The starting design is a helical minibinder of 92 residues, and it does not sit on its target in any confidently predicted way. That target is a ribonuclease P protein subunit from Candidatus Parvarchaeota, possibly just one domain of it. Every structure and binding outcome here is computed, and none comes from a measurement.

Target sequence: MLIGKEVYIVDLNMKGKVVDETKNTLLLETEKGRKKVIKAGRKIIIYLNGKEIRIRGDELNLRPWEYAIR

Starting binder sequence: HKSPALLAFEGFLERIFEDLRKLKRALYSGSMPLEEIKRRAEALREELKAKYRELAEKVKNMPRDRRLMEAFFDFVLGEINETIEDVERKMQ

The two are predicted to dock like this:
């Protein structure tokens, strides 16, 4: 679950805060407005408490506590 | 190989996190009163603490499982607390 987290979508060079999430998509609040991004095939950086967690969008359906302790 | 207690805790966390996801969605969409979101998030926090107390005892002699359970607990607790803080900020 990424709602409320700041993320960077590598291939889109897009940074924003996640304001909604479905199984297949993220809705990001960016400086240019709200953008809907499909998770599949994306390389995503999640910023958690001074850490950068690199994850693929396909893996975001995994248990969050498992990927957060990487 | 995970102990039965660690597996049970992980299953519990799946339910907690699903409930928290719904609350965070409601927070950012404005679909639920802030006081209701806070009350439900606080209830989740208490459920998490109680379940952790119960299952942590069962892995006290299993260092790997104990460390994983503690790390999972700390992460989910932090997410709940962050949600409560966000709600409180919006209530100002």
């Amino acid at each position: 679950m990424l709602i409320g987290k700041e993320v960077y979508i590598v291939d889109l060079n897009m940074k924003g805060k996640v304001v909604d999430e479905t199984k297949n998509t993220l809705l990001l609040e960016t400086e240019k407005g709200r953008k809907k991004v499909i998770k599949a095939g994306r390389k995503i950086i999640i910023y958690l408490n001074g850490k950068e967690i690199r994850i693929r969008g396909d893996e975001l359906n995994l248990r969050p506590w498992e990927y957060a302790i990487r | 190989h995970k102990s039965p207690a660690l597996l049970a805790f992980e299953g519990f966390l799946e339910r907690i996190f699903e409930d928290l996801r719904k609350l965070k969605r409601a927070l950012y969409s404005g679909s639920m009163p802030l006081e209701e979101i806070k009350r439900r998030a606080e209830a989740l926090r208490e459920e998490l603490k109680a379940k952790y107390r119960e299952l942590a005892e069962k892995v006290k002699n299993m260092p790997r499982d104990r460390r994983l359970m503690e790390a999972f607990f700390d992460f989910v607790l932090g997410e709940i607390n962050e949600t409560i803080e966000d709600v409180e900020r919006k209530m100002q």

Each trial makes one or more swaps in the incumbent, the best binder so far, and is judged against it. Trial 1 pairs E14V in the binder's first helix with F72Y in its third. Without a reliable pose, neither old residue has a partner we can name. Predicted binding is essentially unchanged. The variant is just as unsettled on the target, so the starting design remains the incumbent.

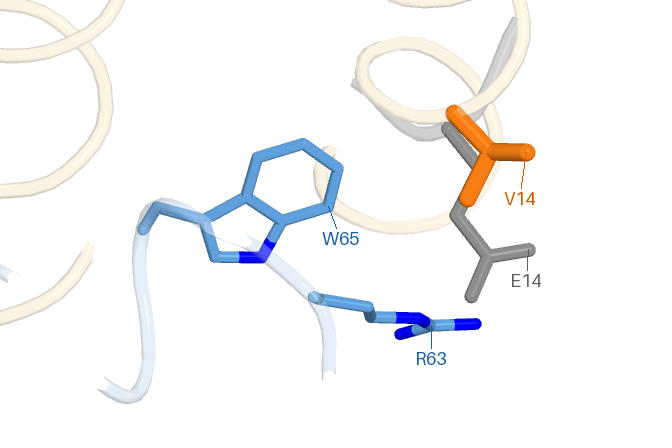
E14V near target R63 and W65, with the old side chain in gray, the new one in orange and target residues in blue. In every panel, a dashed line is a polar contact in that particular model; some don't hold up in repeat predictions, and the text doesn't count them.

Trial 2 makes F17K in the first helix, where the phenylalanine likewise has no assignable contacts. Predicted binding is stronger, and this becomes the incumbent. A defined pose appears, with the binder's K17 lying against target M1, P64 and W65. A long, flexible side chain can offer its carbons for packing while keeping its polar tip in water, which may suit this spot better than a rigid ring.

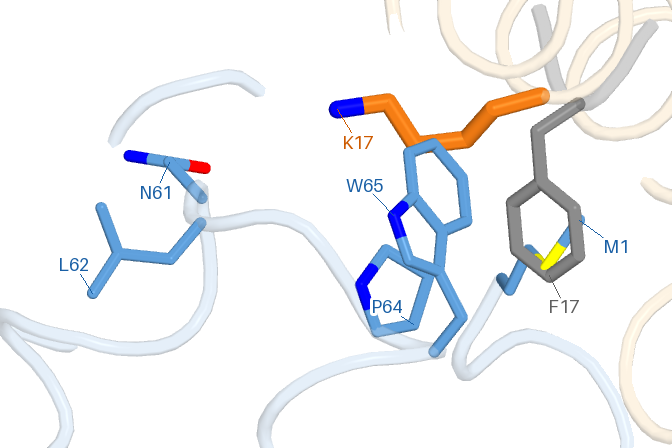
F17K with target M1, N61, L62, P64 and W65.

Trial 3 combines Y28R and F75W. In the first helix, Y28 rests on the target's I3, G4 and K17; in the third, F75 rests on its P64, W65 and A68. The pair is predicted to be very harmful. No dependable pose survives. Arginine would bring positive charge beside a target lysine, and tryptophan may be too large for the phenylalanine's place, but either swap could be responsible.

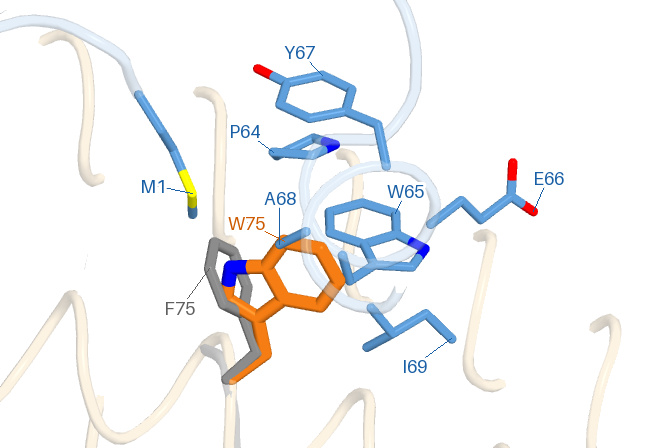
F75W, with the variant laid onto the earlier design's pose, among target M1, P64, W65, E66, Y67, A68 and I69.

In trial 4 the swap is F75Y, adding only a hydroxyl to the ring that meets target P64, W65 and A68. Predicted binding is weaker, and the placement again becomes uncertain. These neighbors are largely nonpolar, so the hydroxyl probably lacks either room or a hydrogen-bond partner.

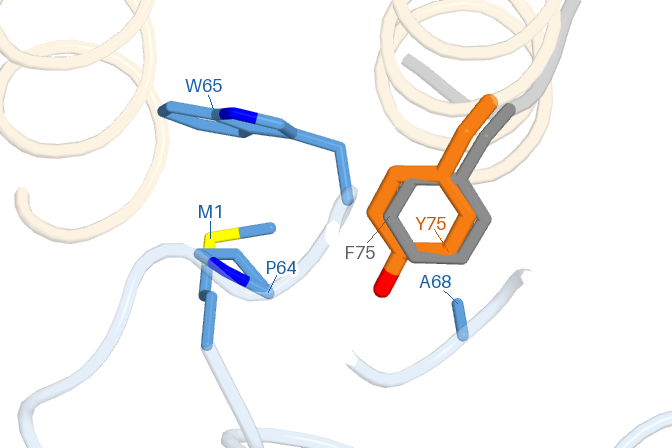
F75Y beside target M1, P64, W65 and A68.

Trial 5 moves a turn back along the third helix with F72I, replacing a ring that touches target W65 and I69. The prediction is for much weaker binding. The variant has no reliable pose to inspect. Isoleucine is shorter and branches close to the backbone, and with these surrounding residues it may not make up for the lost ring.

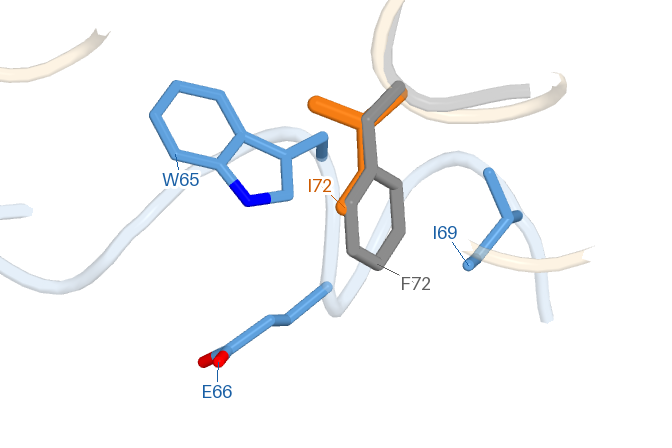
F72I with target W65, E66 and I69.

Trial 6 tests E79Q, also in the third helix. The glutamate lies against target M1 and forms a salt bridge with target K5. This swap is predicted to be very harmful, and the pose dissolves. Glutamine keeps nearly the same shape but drops the charge, which suggests that the incumbent leans on the salt bridge and that the amide offers nothing in its place.

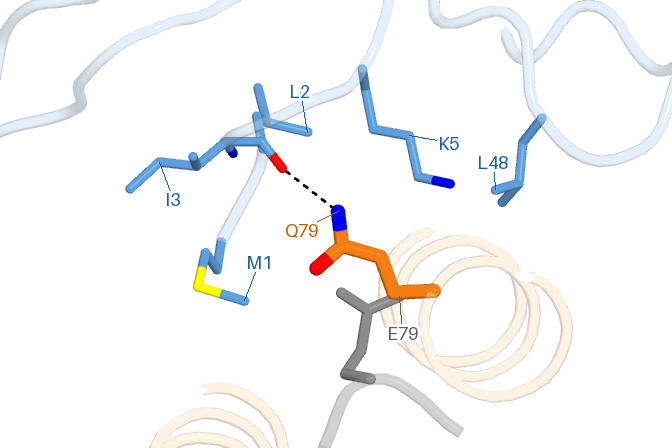
E79Q near target M1, L2, I3, K5 and L48.

Trial 7 changes two neighbors in the first helix, L13Y and E14M. Both old residues touch target W65, and E14 also pairs with target R63. Predicted binding is far weaker. The model can no longer place the binder with confidence. Methionine cannot keep the salt bridge and tyrosine may crowd the tryptophan, though the two effects cannot be separated here.

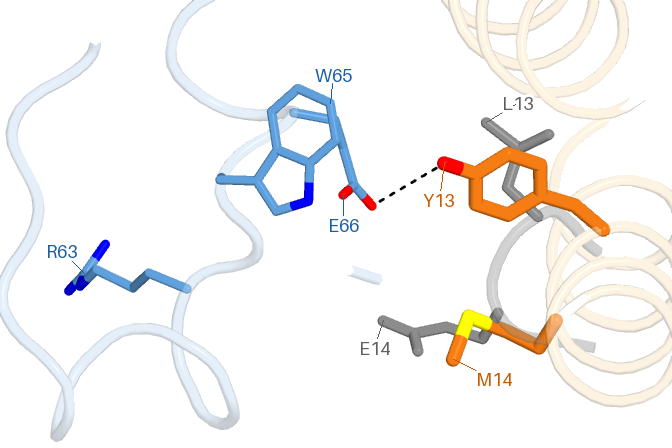
L13Y and E14M beside target R63, W65 and E66.

Trial 8 puts E14D together with F72I. The glutamate bridges to target R63 and leans on target W65, while the phenylalanine meets that same tryptophan and target I69. Predicted binding is much stronger, and both swaps pass into the new incumbent. D14 keeps the salt bridge but no longer touches W65, and I72 retains both of the ring's partners. The binder's E10 now packs against W65 and hydrogen-bonds to it, its A71 reaches target I69, and its K17 comes away from W65.

Since F72I alone was predicted to be very harmful, shortening residue 14 is what turns the result around. Perhaps the two smaller side chains let the helices settle differently around the tryptophan. We have no variant with E14D alone, so we cannot say whether it needs the isoleucine.

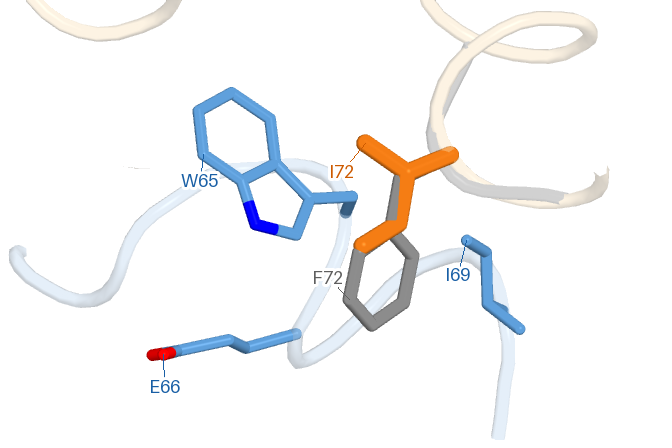
F72I, one of this trial's two swaps, with target W65, E66 and I69.

Trial 9 reverses a charge in the first helix with R25E, at an arginine that forms a salt bridge with target D20. Binding is predicted to be far weaker, with no trustworthy pose left. A glutamate here would face both D20 and the neighboring target E21, so attraction probably turns into repulsion.

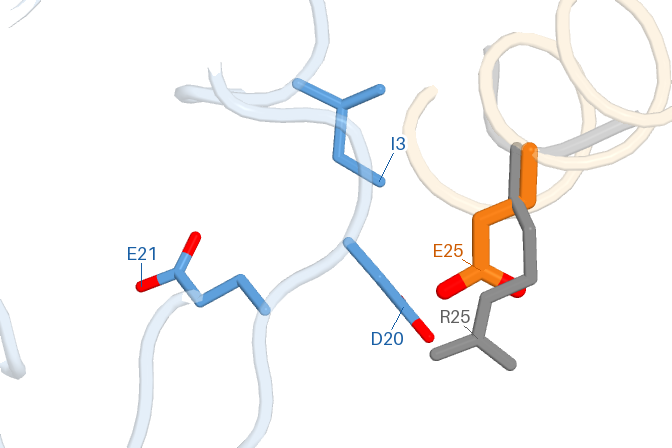
R25E, with the variant laid onto the earlier design's pose, near target I3, D20 and E21.

Trial 10 introduces F75Y and E79Y. In this incumbent F75 is surrounded by target M1, P64, W65, A68 and I69, and E79 still touches target M1 and pairs with K5. Together the swaps are predicted to be very harmful. The pose is lost. That fits the earlier result for a hydroxyl at 75, although this variant also gives up a salt bridge.

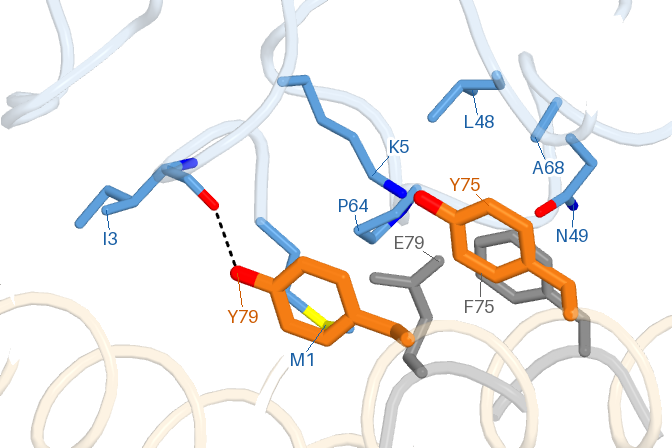
F75Y and E79Y among target M1, I3, K5, L48, N49, P64 and A68.

Trial 11 takes E79Y by itself, replacing the same glutamate at target M1 and K5. Predicted binding is much weaker, and the incumbent stays. This variant does keep a pose, which implicates F75Y in the previous trial's loss of one. Y79 packs against target M1, K5 and L48 and hydrogen-bonds to the backbone of M1. The binder's L20 and R21 gain contact with M1, while F75 loses it, and the binder's K24 gives up its hydrogen bond to that backbone and moves away from K5. In this setting the new packing apparently does not repay the lost salt bridge and the rearrangement.

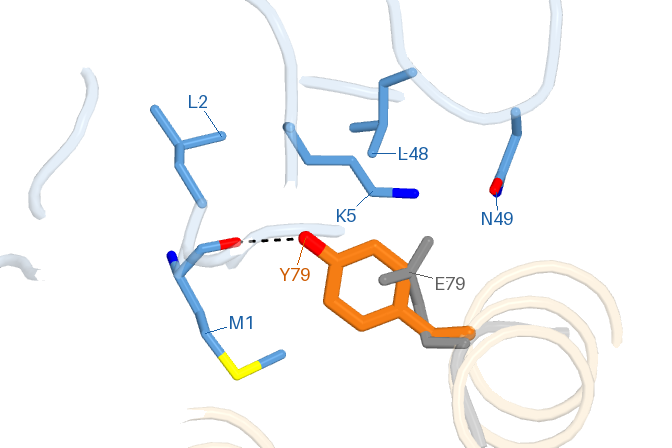
E79Y with target M1, L2, K5, L48 and N49.

Trial 12 couples K24L with E79Y. In the first helix, K24 hydrogen-bonds to the backbone of target M1 and I3 and packs against I3, but its charge lies close to target K5, the salt-bridge partner of E79. The combination is predicted to be helpful, and it becomes the incumbent. L24 keeps the packing on I3, while Y79 lies against M1 and K5 and hydrogen-bonds to the I3 backbone. The binder's R21 reaches target M1, and its Y28 adds contact with target V19 and a backbone hydrogen bond to target R34. F75 loses touch with target M1 and I69.

The comparison with trial 11 shows that K24L rescues the tyrosine. Plausibly E79 had been balancing two nearby lysines, one on each protein, and once it is gone a neutral residue suits position 24 better. Leucine also frees the target backbone to bond with Y79.

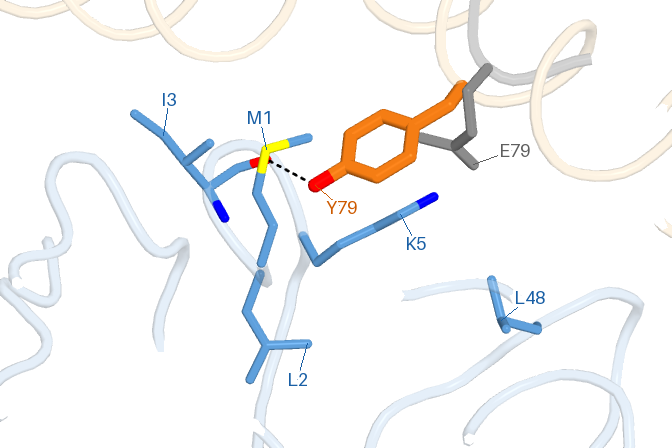
E79Y, one of this trial's two swaps, with target M1, L2, I3, K5 and L48.

Trial 13 brings in R25F and E82W. R25 pairs with target D20 and hydrogen-bonds to the backbone of target E21, and E82, in the third helix, forms a salt bridge with target K5. Predicted binding comes out far weaker. F25 only grazes target I3, while W82 lies against target K5, L48 and N49. Trading two charge pairs for that packing looks like a poor exchange, though we cannot divide the cost between them.

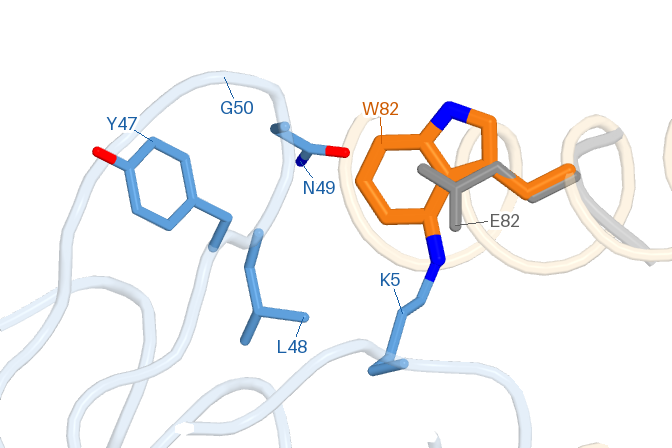
E82W beside target K5, Y47, L48, N49 and G50.

Trial 14 makes K17E, at the binder lysine that rests on target M1 and P64. Predicted binding is stronger, and the swap is carried forward. E17 keeps both partners, the binder's L20 gains target M1, and Y79 gains target P64. The binder's E10 loses its hydrogen bond to target W65, but two like-charge approaches also disappear: binder K2 to target R63, and binder E10 to target E66. Since either charge works at 17, a flexible stem with a polar tip seems to be what fits. Glutamate may be preferred because target R63 is nearby, although they form no salt bridge.

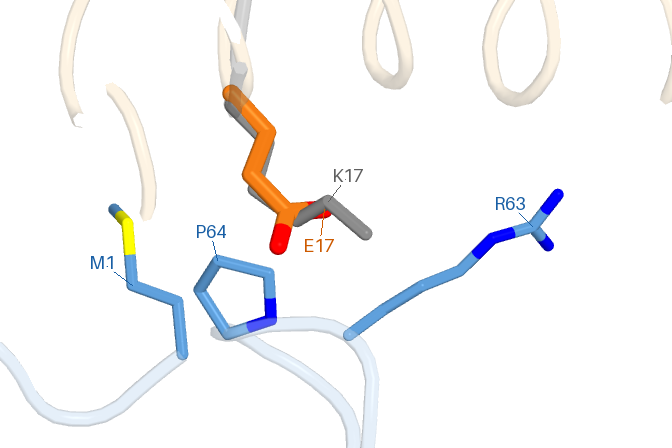
The binder's K17E with target M1, R63 and P64.

Trial 15 pairs L13K with D14E, altering the leucine against target W65 and the aspartate bridged to target R63. This pair is predicted to be very harmful, and no clear pose remains. Restoring glutamate beside I72 recreates the unfavorable combination of trial 5, and lysine puts a charge by the tryptophan, so either could account for it.

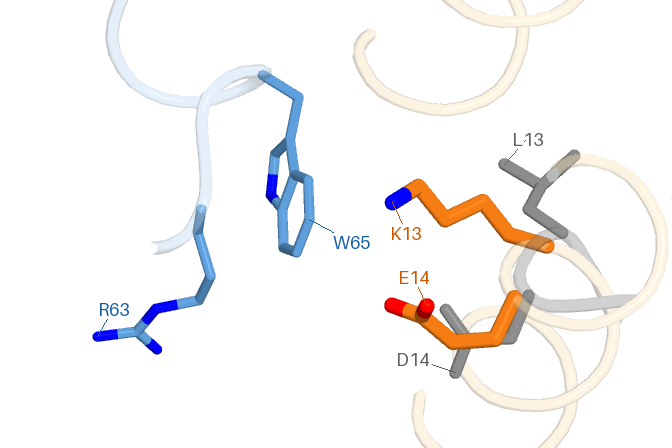
L13K and D14E near target R63 and W65.

Trial 16 makes the single swap L13E, again at the leucine touching target W65. Much weaker binding is predicted. The binder loses its defined placement, most likely because a carboxylate is a poor substitute for leucine against an aromatic ring.

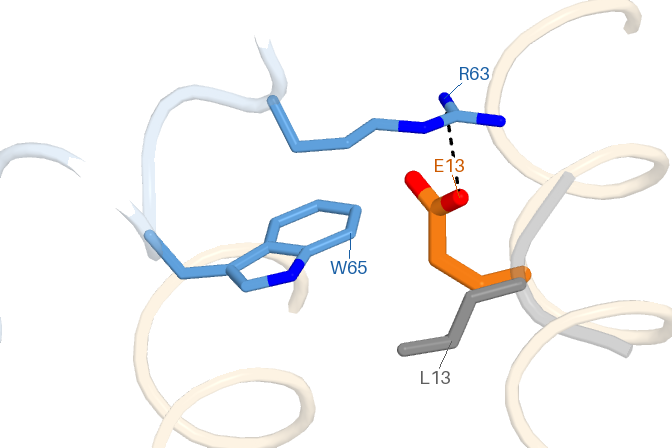
L13E near target R63 and W65.

The best design overall is the incumbent from trial 14, which differs from the start by E14D, F17E, K24L, F72I and E79Y. Its modelled interface is confident, and its predicted binding is far stronger than that of the starting design.

Final binder sequence: HKSPALLAFEGFLDRIEEDLRKLLRALYSGSMPLEEIKRRAEALREELKAKYRELAEKVKNMPRDRRLMEAIFDFVLGYINETIEDVERKMQ

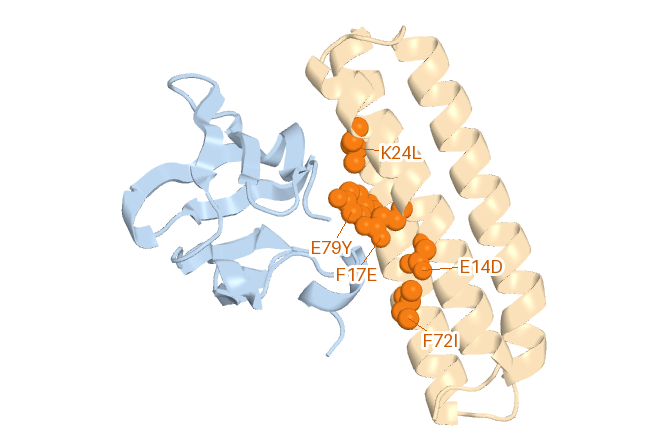
The whole final complex, with the target in pale blue, the binder in pale orange and the side chains that differ from the start as orange spheres.

For this target, the predictions favor a binder whose first and third helices cover two mostly nonpolar patches. Around target P64, W65, A68 and I69, they favor leucine at binder position 13 and phenylalanine at 75, with A71, I72 and V76 completing the packing. Around the target's N-terminal M1 and I3, they favor a flexible polar residue at 17, glutamate being the best tried, along with L20, L24, Y28 and Y79. Complementary charges frame these patches: binder D14 meets target R63, binder R25 meets target D20, binder E82 meets target K5, and binder D86, never varied, meets target K17.

The models argue against a hydroxyl at 75, an acid at 13 or 25, and exchanging the salt bridges at 25 and 82 for aromatic rings. They also favor treating some positions as pairs, since I72 is helpful only in the company of D14, and Y79 only with L24. Judged alone, both of those swaps would have been discarded.